Engineer: A tryptophan near the C-terminus stands out in this site, on a CHC2-type zinc finger domain-containing protein from Methylomonas. The binder is a nanobody, numbered sequentially along its chain.

Target: MPKFPHAVNATDIKSQISPIIFYQSALHNVKFDRNGWNEAGLCPFHNDRKAGSFFVNLRSGAFNCFSCGAKGSDIIAFTQQRYNLSFVEALKKLQADWGLL

Starting nanobody: QVQLVESGGGSVQAGGSLRLSCAASGKTSGILAYGWFRQAPGKEREGVAALITWNGVTYYADSVKGRFTVSLDNAKNTVYLQMNSLKPEDTALYYCAARVLLGLIPGGVRVKYYWGQGTQVTVSA

The two are predicted to dock like this:
């Protein structure tokens, strides 16, 4: 792994991880065909049996489920809520799982 | 698989400039980041500069910030390192590296780093 002497922070983590690749990894069998908001299959935050309510934004990394109300502004928020992590724990998980600089 | 070929190294006096090039070939669509690294004799390899491909964000080691600039020509799959105000301490073998996506895993990715052969930069006092 490349090593640069700087502190882990949210801006660096979000800058290094494409939301497209992030959601392709985090969600089951999704296809995206536009920048911005895309329907993203089944919601991972409730026992969802029918697609149509869960959306992700491929420009910002934001997400929103109109069925259960789960939402957040970026992939860090998604990671926090998906794995029940603190902000710092979510940053560390992303750094470890994504091979960041 | 990705191949990286560096060029542009050489000898220069302190205060001079050099521009390194790194031509990438092969499955270049999977490259997530380019990096420049250097290794001086008797020292560990260190990161110098990096460029993230999806958004163009750049990173620099403190020792080169303000003097070195990394850039990417997507059409040529070539990354550059412009080195200005060179110092003898910049003398090293310079390597290009690419972080390449190999596949998706639940909650993450598999990546591999590919390396060029290196190009020598020598800065005399």
């Amino acid at each position: 792994m490349p090593k640069f002497p700087h502190a882990v922070n949210a801006t660096d983590i979000k800058s290094q991880i494409s939301p497209i690749i992030f959601y392709q990894s985090a969600l089951h069998n999704v296809k995206f065909d536009r920048n911005g908001w895309n329907e993203a299959g089944l919601c991972p935050f409730h026992n969802d049996r029918k697609a149509g309510s869960f959306f992700v934004n491929l420009r910002s990394g934001a997400f929103n489920c109109f069925s259960c109300g789960a939402k957040g502004s970026d992939i860090i928020a998604f990671t926090q809520q998906r794995y029940n992590l603190s902000f710092v724990e979510a940053l560390k998980k992303l750094q470890a799982d994504w091979g960041l600089l | 698989q990705v191949q990286l070929v560096e060029s542009g190294g050489g000898s220069v006096q302190a205060g001079g400039s050099l521009r390194l090039s790194c031509a990438a070939s092969g499955k270049t669509s999977g490259i997530l980041a380019y990096g420049w690294f250097r290794q001086a004799p008797g020292k560990e390899r260190e990161g110098v500069a990096a460029l993230i491909t999806w958004n163009g964000v750049t990173y620099y080691a403190d020792s080169v910030k303000g003097r070195f600039t990394v850039s990417l020509d997507n059409a040529k799959n070539t990354v550059y390192l412009q080195m200005n105000s060179l110092k003898p301490e910049d003398t090293a073998l310079y390597y290009c590296a690419a972080r390449v996506l190999l596949g998706l895993i639940p909650g993450g990715v598999r990546v591999k780093y590919y390396w060029g052969q290196g190009t020598q930069v020598t800065v005399s006092a």

Analyst: That is the target's W98, which faces CDR3, while CDR2 lies against target residues S15 to P19. All structures and binding effects here are computed, and none is measured.

Engineer: Mutations are always in the binder, starting with W54→N/V109→A. In CDR2, W54 covers the target's S15, I17, S18 and P19 and hydrogen-bonds to the S15 backbone. In CDR3, V109 touches target W98.

Analyst: Predicted affinity decreases. A109 keeps W98 and adds a backbone hydrogen bond to target D97, but N54 only grazes S18. Losing the broad ring probably outweighs the gains.

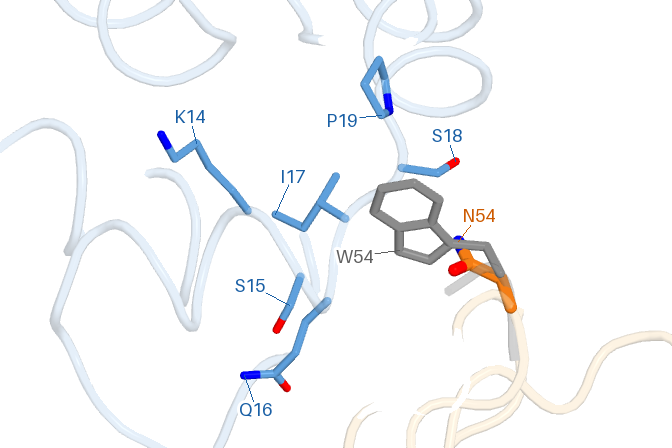
W54→N beside target S15 to P19, with the old side chain gray, the new one orange and target residues blue. Dashes in these pictures mark polar contacts in a single prediction; some don't hold up in repeat predictions, and the text doesn't count them.

Engineer: What about Y59→L/V109→D? Y59 in CDR2 rests on target D12 and Q16, and V109 on W98.

Analyst: The pair is computed to be favorable and becomes the baseline. L59 contacts target F4 and Q16, while D109 has no steady partner. Binder G47 gains a backbone bond to target K3, and binder R99 reaches target Q16 and L100. Leucine may suit the hydrophobic F4, though neither mutation is isolated.

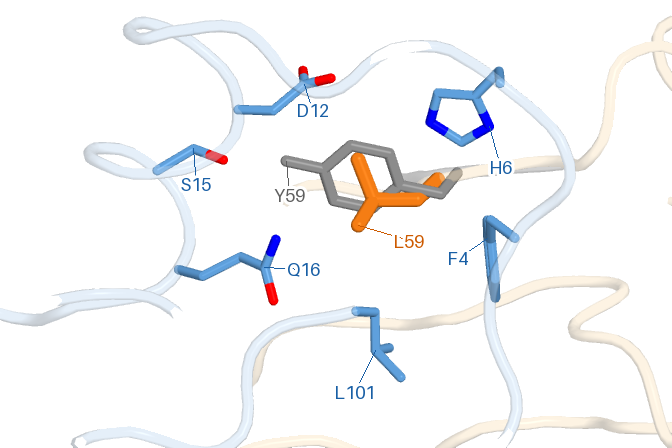
Y59→L near target F4, D12 and Q16.

Engineer: In CDR3, L101→S/Y113→M? Binder L101 touches target I21. Y113 lies against target M1, G99 and L101, hydrogen-bonding to the G99 backbone.

Analyst: This is expected to be a much weaker binder, with no reliable placement on the target. Losing hydrophobic cover and the tyrosine's hydrogen bond could both matter.

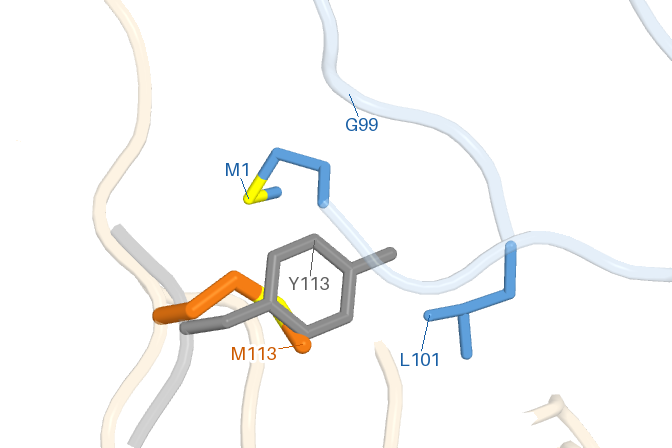
Y113→M with target M1, G99 and L101.

Engineer: And R99→Y/L104→F, also in CDR3? R99 hydrogen-bonds to target Q16 and the G99 backbone and touches L100. L104 meets target Q24 and S25.

Analyst: Predicted affinity decreases sharply, and the binding geometry is uncertain. Tyrosine probably cannot reproduce arginine's flexible reach and multiple donors, though F104 may also crowd the site.

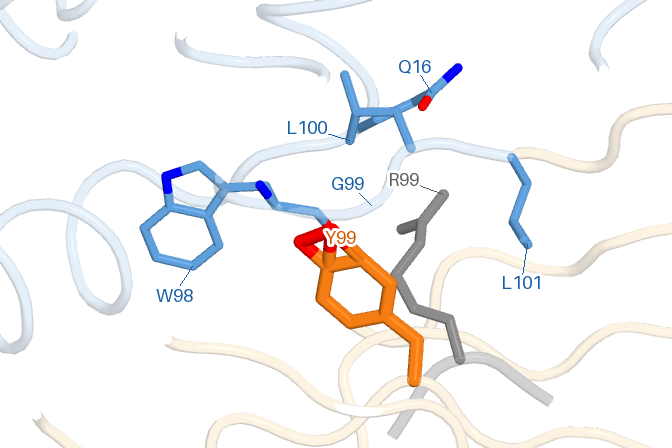
R99→Y near target Q16, G99 and L100.

Engineer: Take A50→G/V57→S/L101→F/Y113→F. In CDR2, A50 skims target F4 and L101, and V57 touches S15. Binder L101 contacts I21, and Y113 bonds to G99.

Analyst: The set is computed to be unfavorable. F101 spreads over target I21, S25 and W98, but G50 and S57 make little contact. F113 keeps its packing without the hydrogen bond, so the missing hydroxyl is one plausible cost.

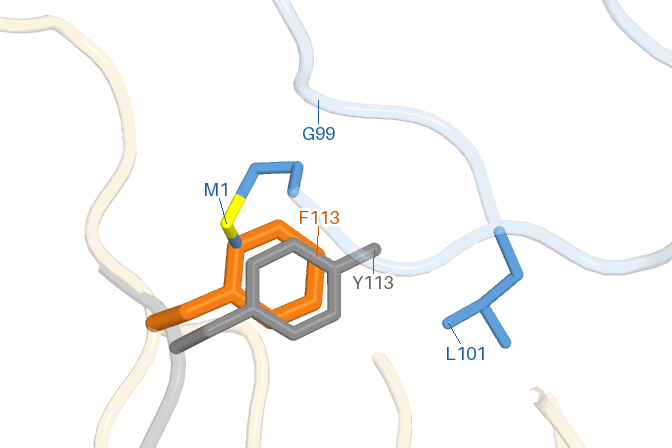
Y113→F against target M1, G99 and L101.

Engineer: How does W54→Y/L59→M/R110→N/Y113→P fare? W54 covers the target's S15 stretch, L59 touches F4 and Q16, and Y113 holds G99. R110 in CDR3 hydrogen-bonds to target S25, touches W98 and forms a salt bridge with D97.

Analyst: It is predicted to diminish binding greatly, and no dependable complex emerges. Proline removes the tyrosine ring and may distort the loop, but the cause cannot be separated from the other mutations.

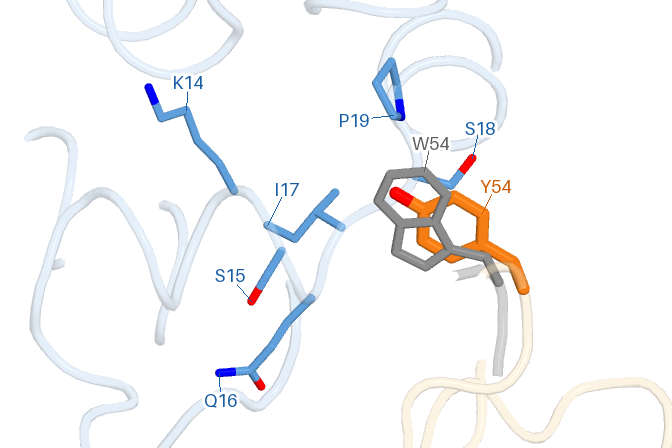
W54→Y beside target S15 to P19.

Engineer: Consider I52→V/R110→F. I52 in CDR2 leans on target Q16, and R110 engages S25, D97 and W98.

Analyst: That is expected to reduce affinity. V52 still touches Q16, while F110 retains only W98. The lost polar contacts may be responsible, although the shorter valine could contribute.

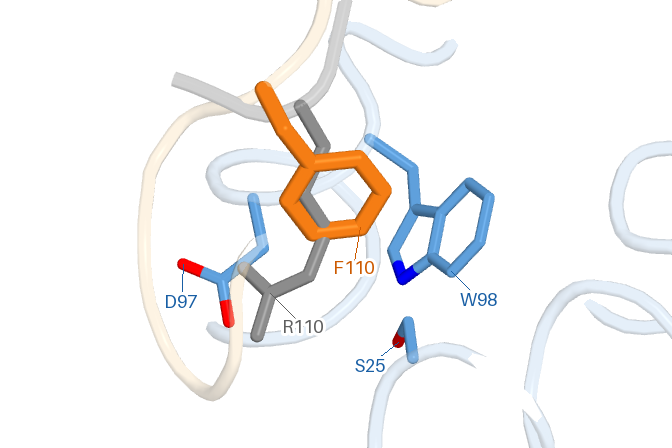
R110→F near target S25, D97 and W98.

Engineer: What of A50→L/T53→V/W54→F/L104→I? A50 hardly reaches target F4 and L101, and T53 has no stable contact. W54 covers S15 and I17 to P19, and L104 meets Q24 and S25.

Analyst: This variant is expected to be a stronger binder, and all four mutations carry forward. L50 packs against F4, F54 keeps the coverage without the hydrogen bond, I104 keeps its partners, and V53 makes no steady contact. Binder L32 and L101 gain target W98, while R110 trades its D97 salt bridge for a backbone bond. Better hydrophobic packing is the likely benefit.

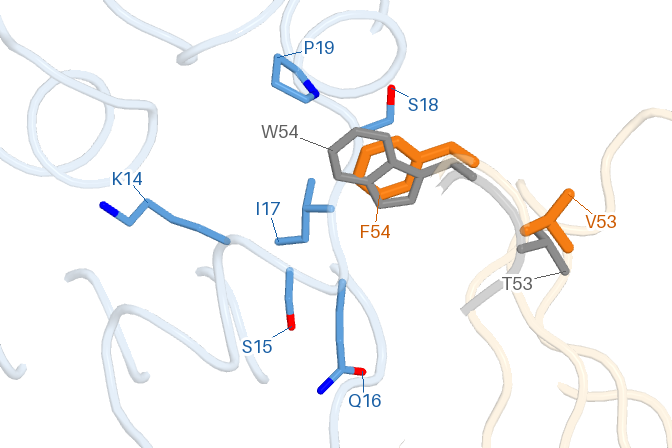
W54→F and T53→V beside target S15 to P19.

Engineer: Then L32→V/L59→F? L32 in CDR1 touches target W98, and L59 touches F4 and Q16.

Analyst: Predicted affinity is about unchanged, so the baseline stays. V32 loses W98 while F59 adds target D12. Either both effects are small or they cancel.

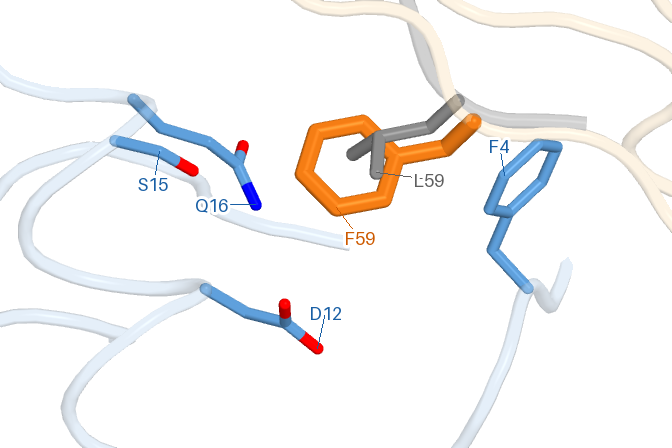
L59→F with target F4, D12 and Q16.

Engineer: Suppose F54→L/N55→R/L59→Q/R110→F. F54 covers the target's S15 stretch, N55 bonds to the S15 backbone, L59 meets F4 and Q16, and R110 contacts S25, D97 and W98.

Analyst: The combination is computed to be strongly unfavorable, with no trustworthy binding mode. Disturbing neighboring CDR2 contacts along with R110 may remove too much support at once.

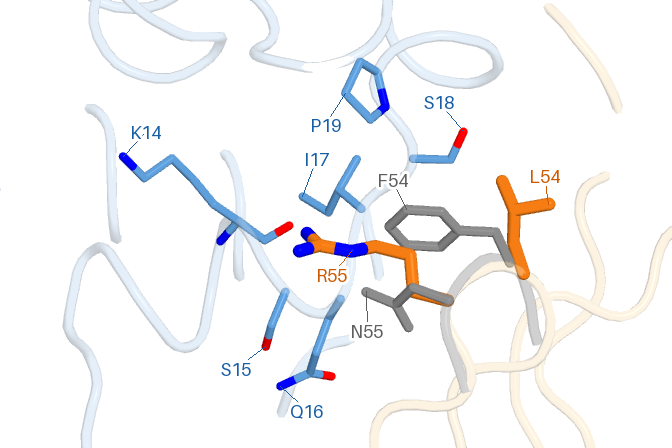
F54→L and N55→R near target S15 to P19, overlaid on the baseline pose.

Engineer: And F54→L/G108→K/D109→R/R110→M? F54 and R110 have those same contacts. G108 brushes target D97, and D109 brushes A96 and D97.

Analyst: Here predicted affinity decreases steeply. L54 only skims S18, and M110 keeps D97 and W98 but loses the S25 bond. K108 and R109 scarcely reach D97, so their positive charges seem to buy little. The lost ring is again a suspect.

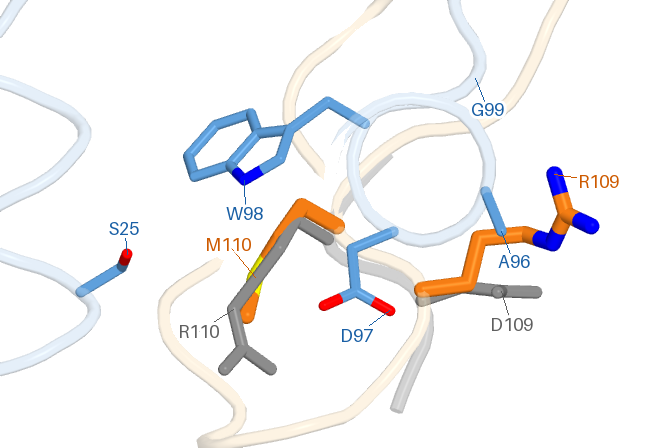
R110→M and D109→R near target S25 and A96 to W98.

Engineer: What happens with I52→S/R99→I? Both residues contact target Q16, and R99 also reaches G99 and L100.

Analyst: A far weaker binder is expected, and its position is unresolved. Isoleucine has no side-chain donors and serine offers little packing, so Q16 probably loses both kinds of support.

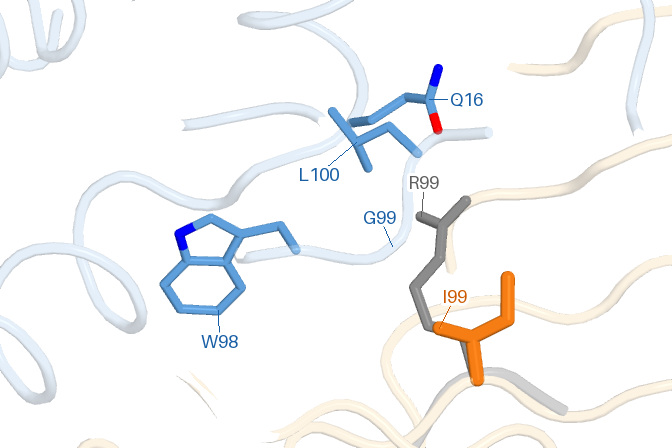
R99→I near target Q16, G99 and L100, overlaid on the baseline pose.

Engineer: How about D109→V/V111→I in CDR3? D109 grazes target A96 and D97, and V111 touches W98.

Analyst: This is predicted to boost binding and becomes the baseline. The restored V109 and I111 both pack against W98, while binder L32 and L101 leave it and R110 loses its S25 bond. Binder G107 bonds to the S25 backbone, and A61 touches target P5. Branched hydrophobic side chains plausibly suit the indole, and an acid beside D97 is gone.

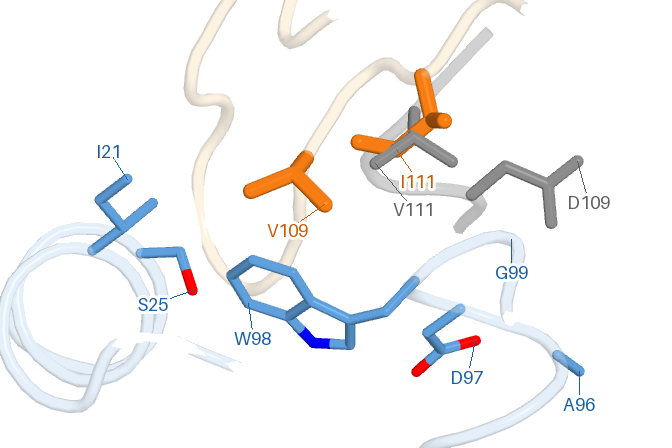
V111→I and D109→V around target D97 and W98.

Engineer: In the same loop, P106→L/I111→Y? P106 brushes target S25, and I111 rests on W98.

Analyst: The pair is expected to reduce affinity substantially. L106 reaches target H28 and Y111 adds G99, while binder L59 loses Q16. Those contacts explain little, though removing proline or adding bulk may reshape the loop.

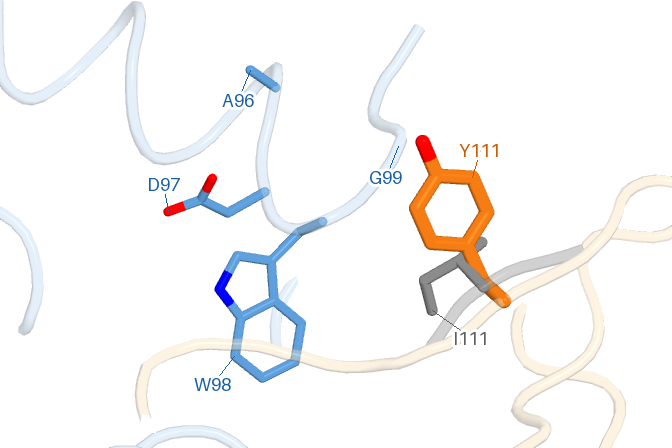
I111→Y near target W98 and G99.

Engineer: Or I111→M/Y113→F? I111 touches target W98, and Y113 contacts M1, L101 and G99, with its bond to the G99 backbone.

Analyst: That is computed to be highly unfavorable. M111 stays on W98, but F113 loses G99 entirely. The hydroxyl again looks valuable, although methionine's flexibility may also cost something.

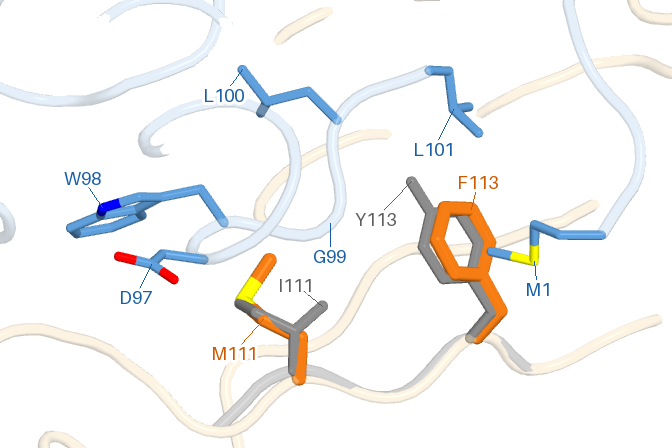
Y113→F and I111→M near target M1, W98, G99 and L101.

Engineer: Back in CDR2, F54→I/L59→F? F54 spans target S15 and I17 to P19, and L59 meets F4 and Q16.

Analyst: Predicted affinity decreases. I54 merely grazes S18, while F59 adds D12. Since L59→F appears in an earlier neutral variant, the lost ring at 54 is the likelier cause.

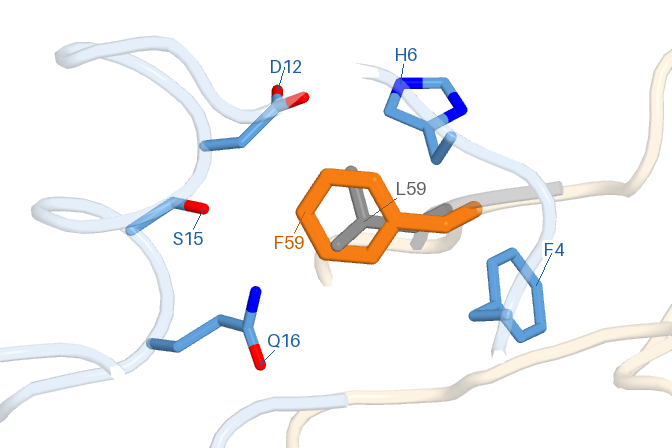
L59→F near target F4, D12 and Q16.

Engineer: What about L59→M/Y113→H? L59 touches target F4 and Q16, and Y113 touches M1, G99 and L101.

Analyst: Little change in affinity is expected, and the baseline stands. M59 swaps F4 for D12, and some framework contacts drop away. H113 loses target L101 but keeps M1 and the G99 hydrogen bond, suggesting that another ring with a donor can serve.

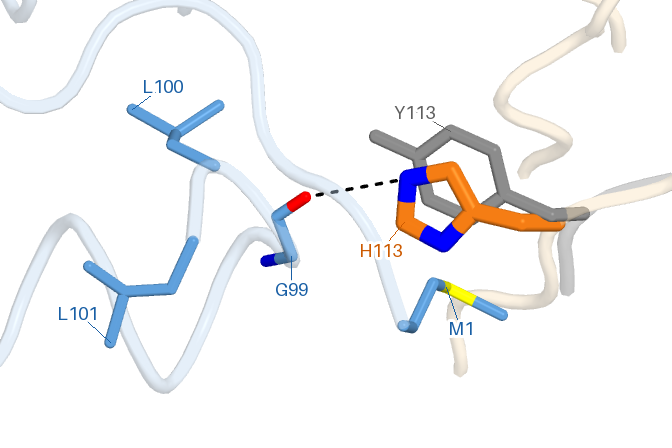
Y113→H with target M1, G99 and L101.

Engineer: Consider R99→Q/G108→A/I111→Q/Y113→L. R99 bonds to target Q16 and touches L100, G108 skims S25, I111 contacts W98, and Y113 bonds to G99.

Analyst: These are predicted to diminish binding severely, leaving no convincing pose. Several apparent anchors change together, so none can be singled out.

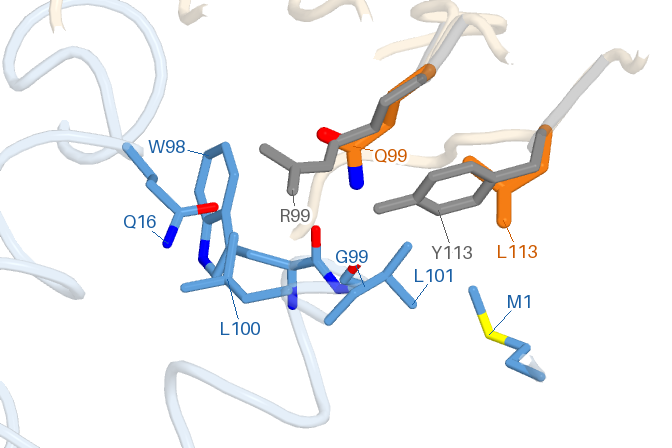
R99→Q and Y113→L near target M1, Q16 and W98 to L101, overlaid on the baseline pose.

Engineer: And G108→S/I111→V? G108 brushes target S25, and I111 lies against W98.

Analyst: The pair is computed to be roughly neutral and is not kept. S108 gains target D97, V111 only skims W98 and G99, and binder L59 loses F4. The gain may offset the losses.

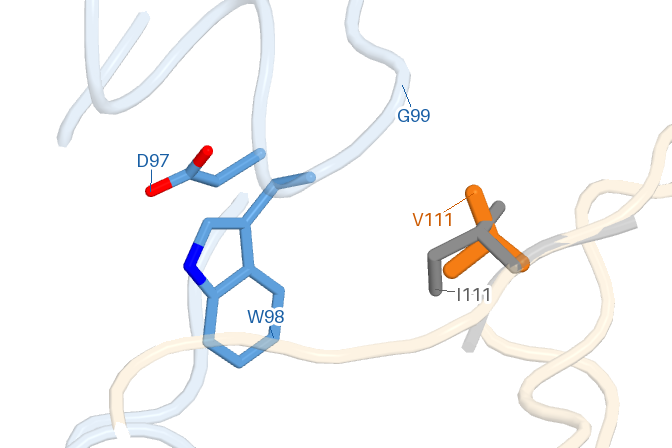
I111→V near target D97, W98 and G99.

Engineer: Which design comes out best overall?

Analyst: It carries A50→L/T53→V/W54→F/Y59→L/L104→I/V111→I, with valine back at 109. It is expected to be a much stronger binder than the start, and its interface is confidently modelled.

Final nanobody: QVQLVESGGGSVQAGGSLRLSCAASGKTSGILAYGWFRQAPGKEREGVALLIVFNGVTLYADSVKGRFTVSLDNAKNTVYLQMNSLKPEDTALYYCAARVLLGIIPGGVRIKYYWGQGTQVTVSA

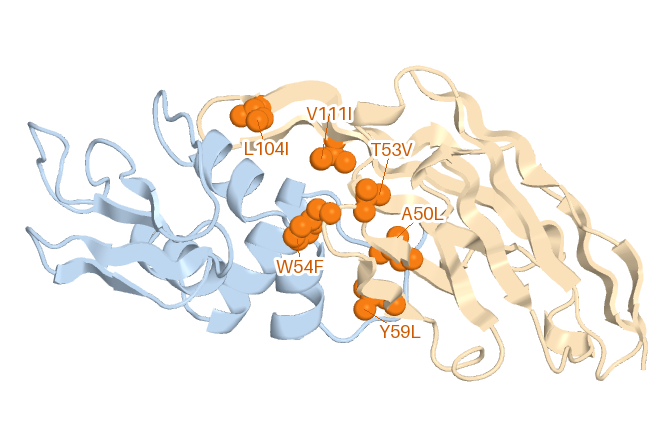
The whole final complex, with the target pale blue, the binder pale orange and side chains that differ from the start as orange spheres.

Engineer: So what does this target want from a binder?

Analyst: The predictions favor hydrophobic packing held by a few hydrogen bonds, though every variant combines mutations, so individual roles are inferred. In CDR2, they favor an aromatic ring at 54 over target S15 to P19, leucine at 50 against F4, and hydrophobic side chains at 52 and 59 by Q16. Framework residues cover the target's N-terminus.

In CDR3, they favor arginine at 99 for target Q16, aliphatic residues at 101 and 104 along I21 to S25, and branched hydrophobics at 109 and 111 on W98. Position 113 appears to need a ring that donates a hydrogen bond to the G99 backbone, as tyrosine and histidine do. They argue against non-aromatic residues at 54, removing that donor at 113, and replacing R99 or R110.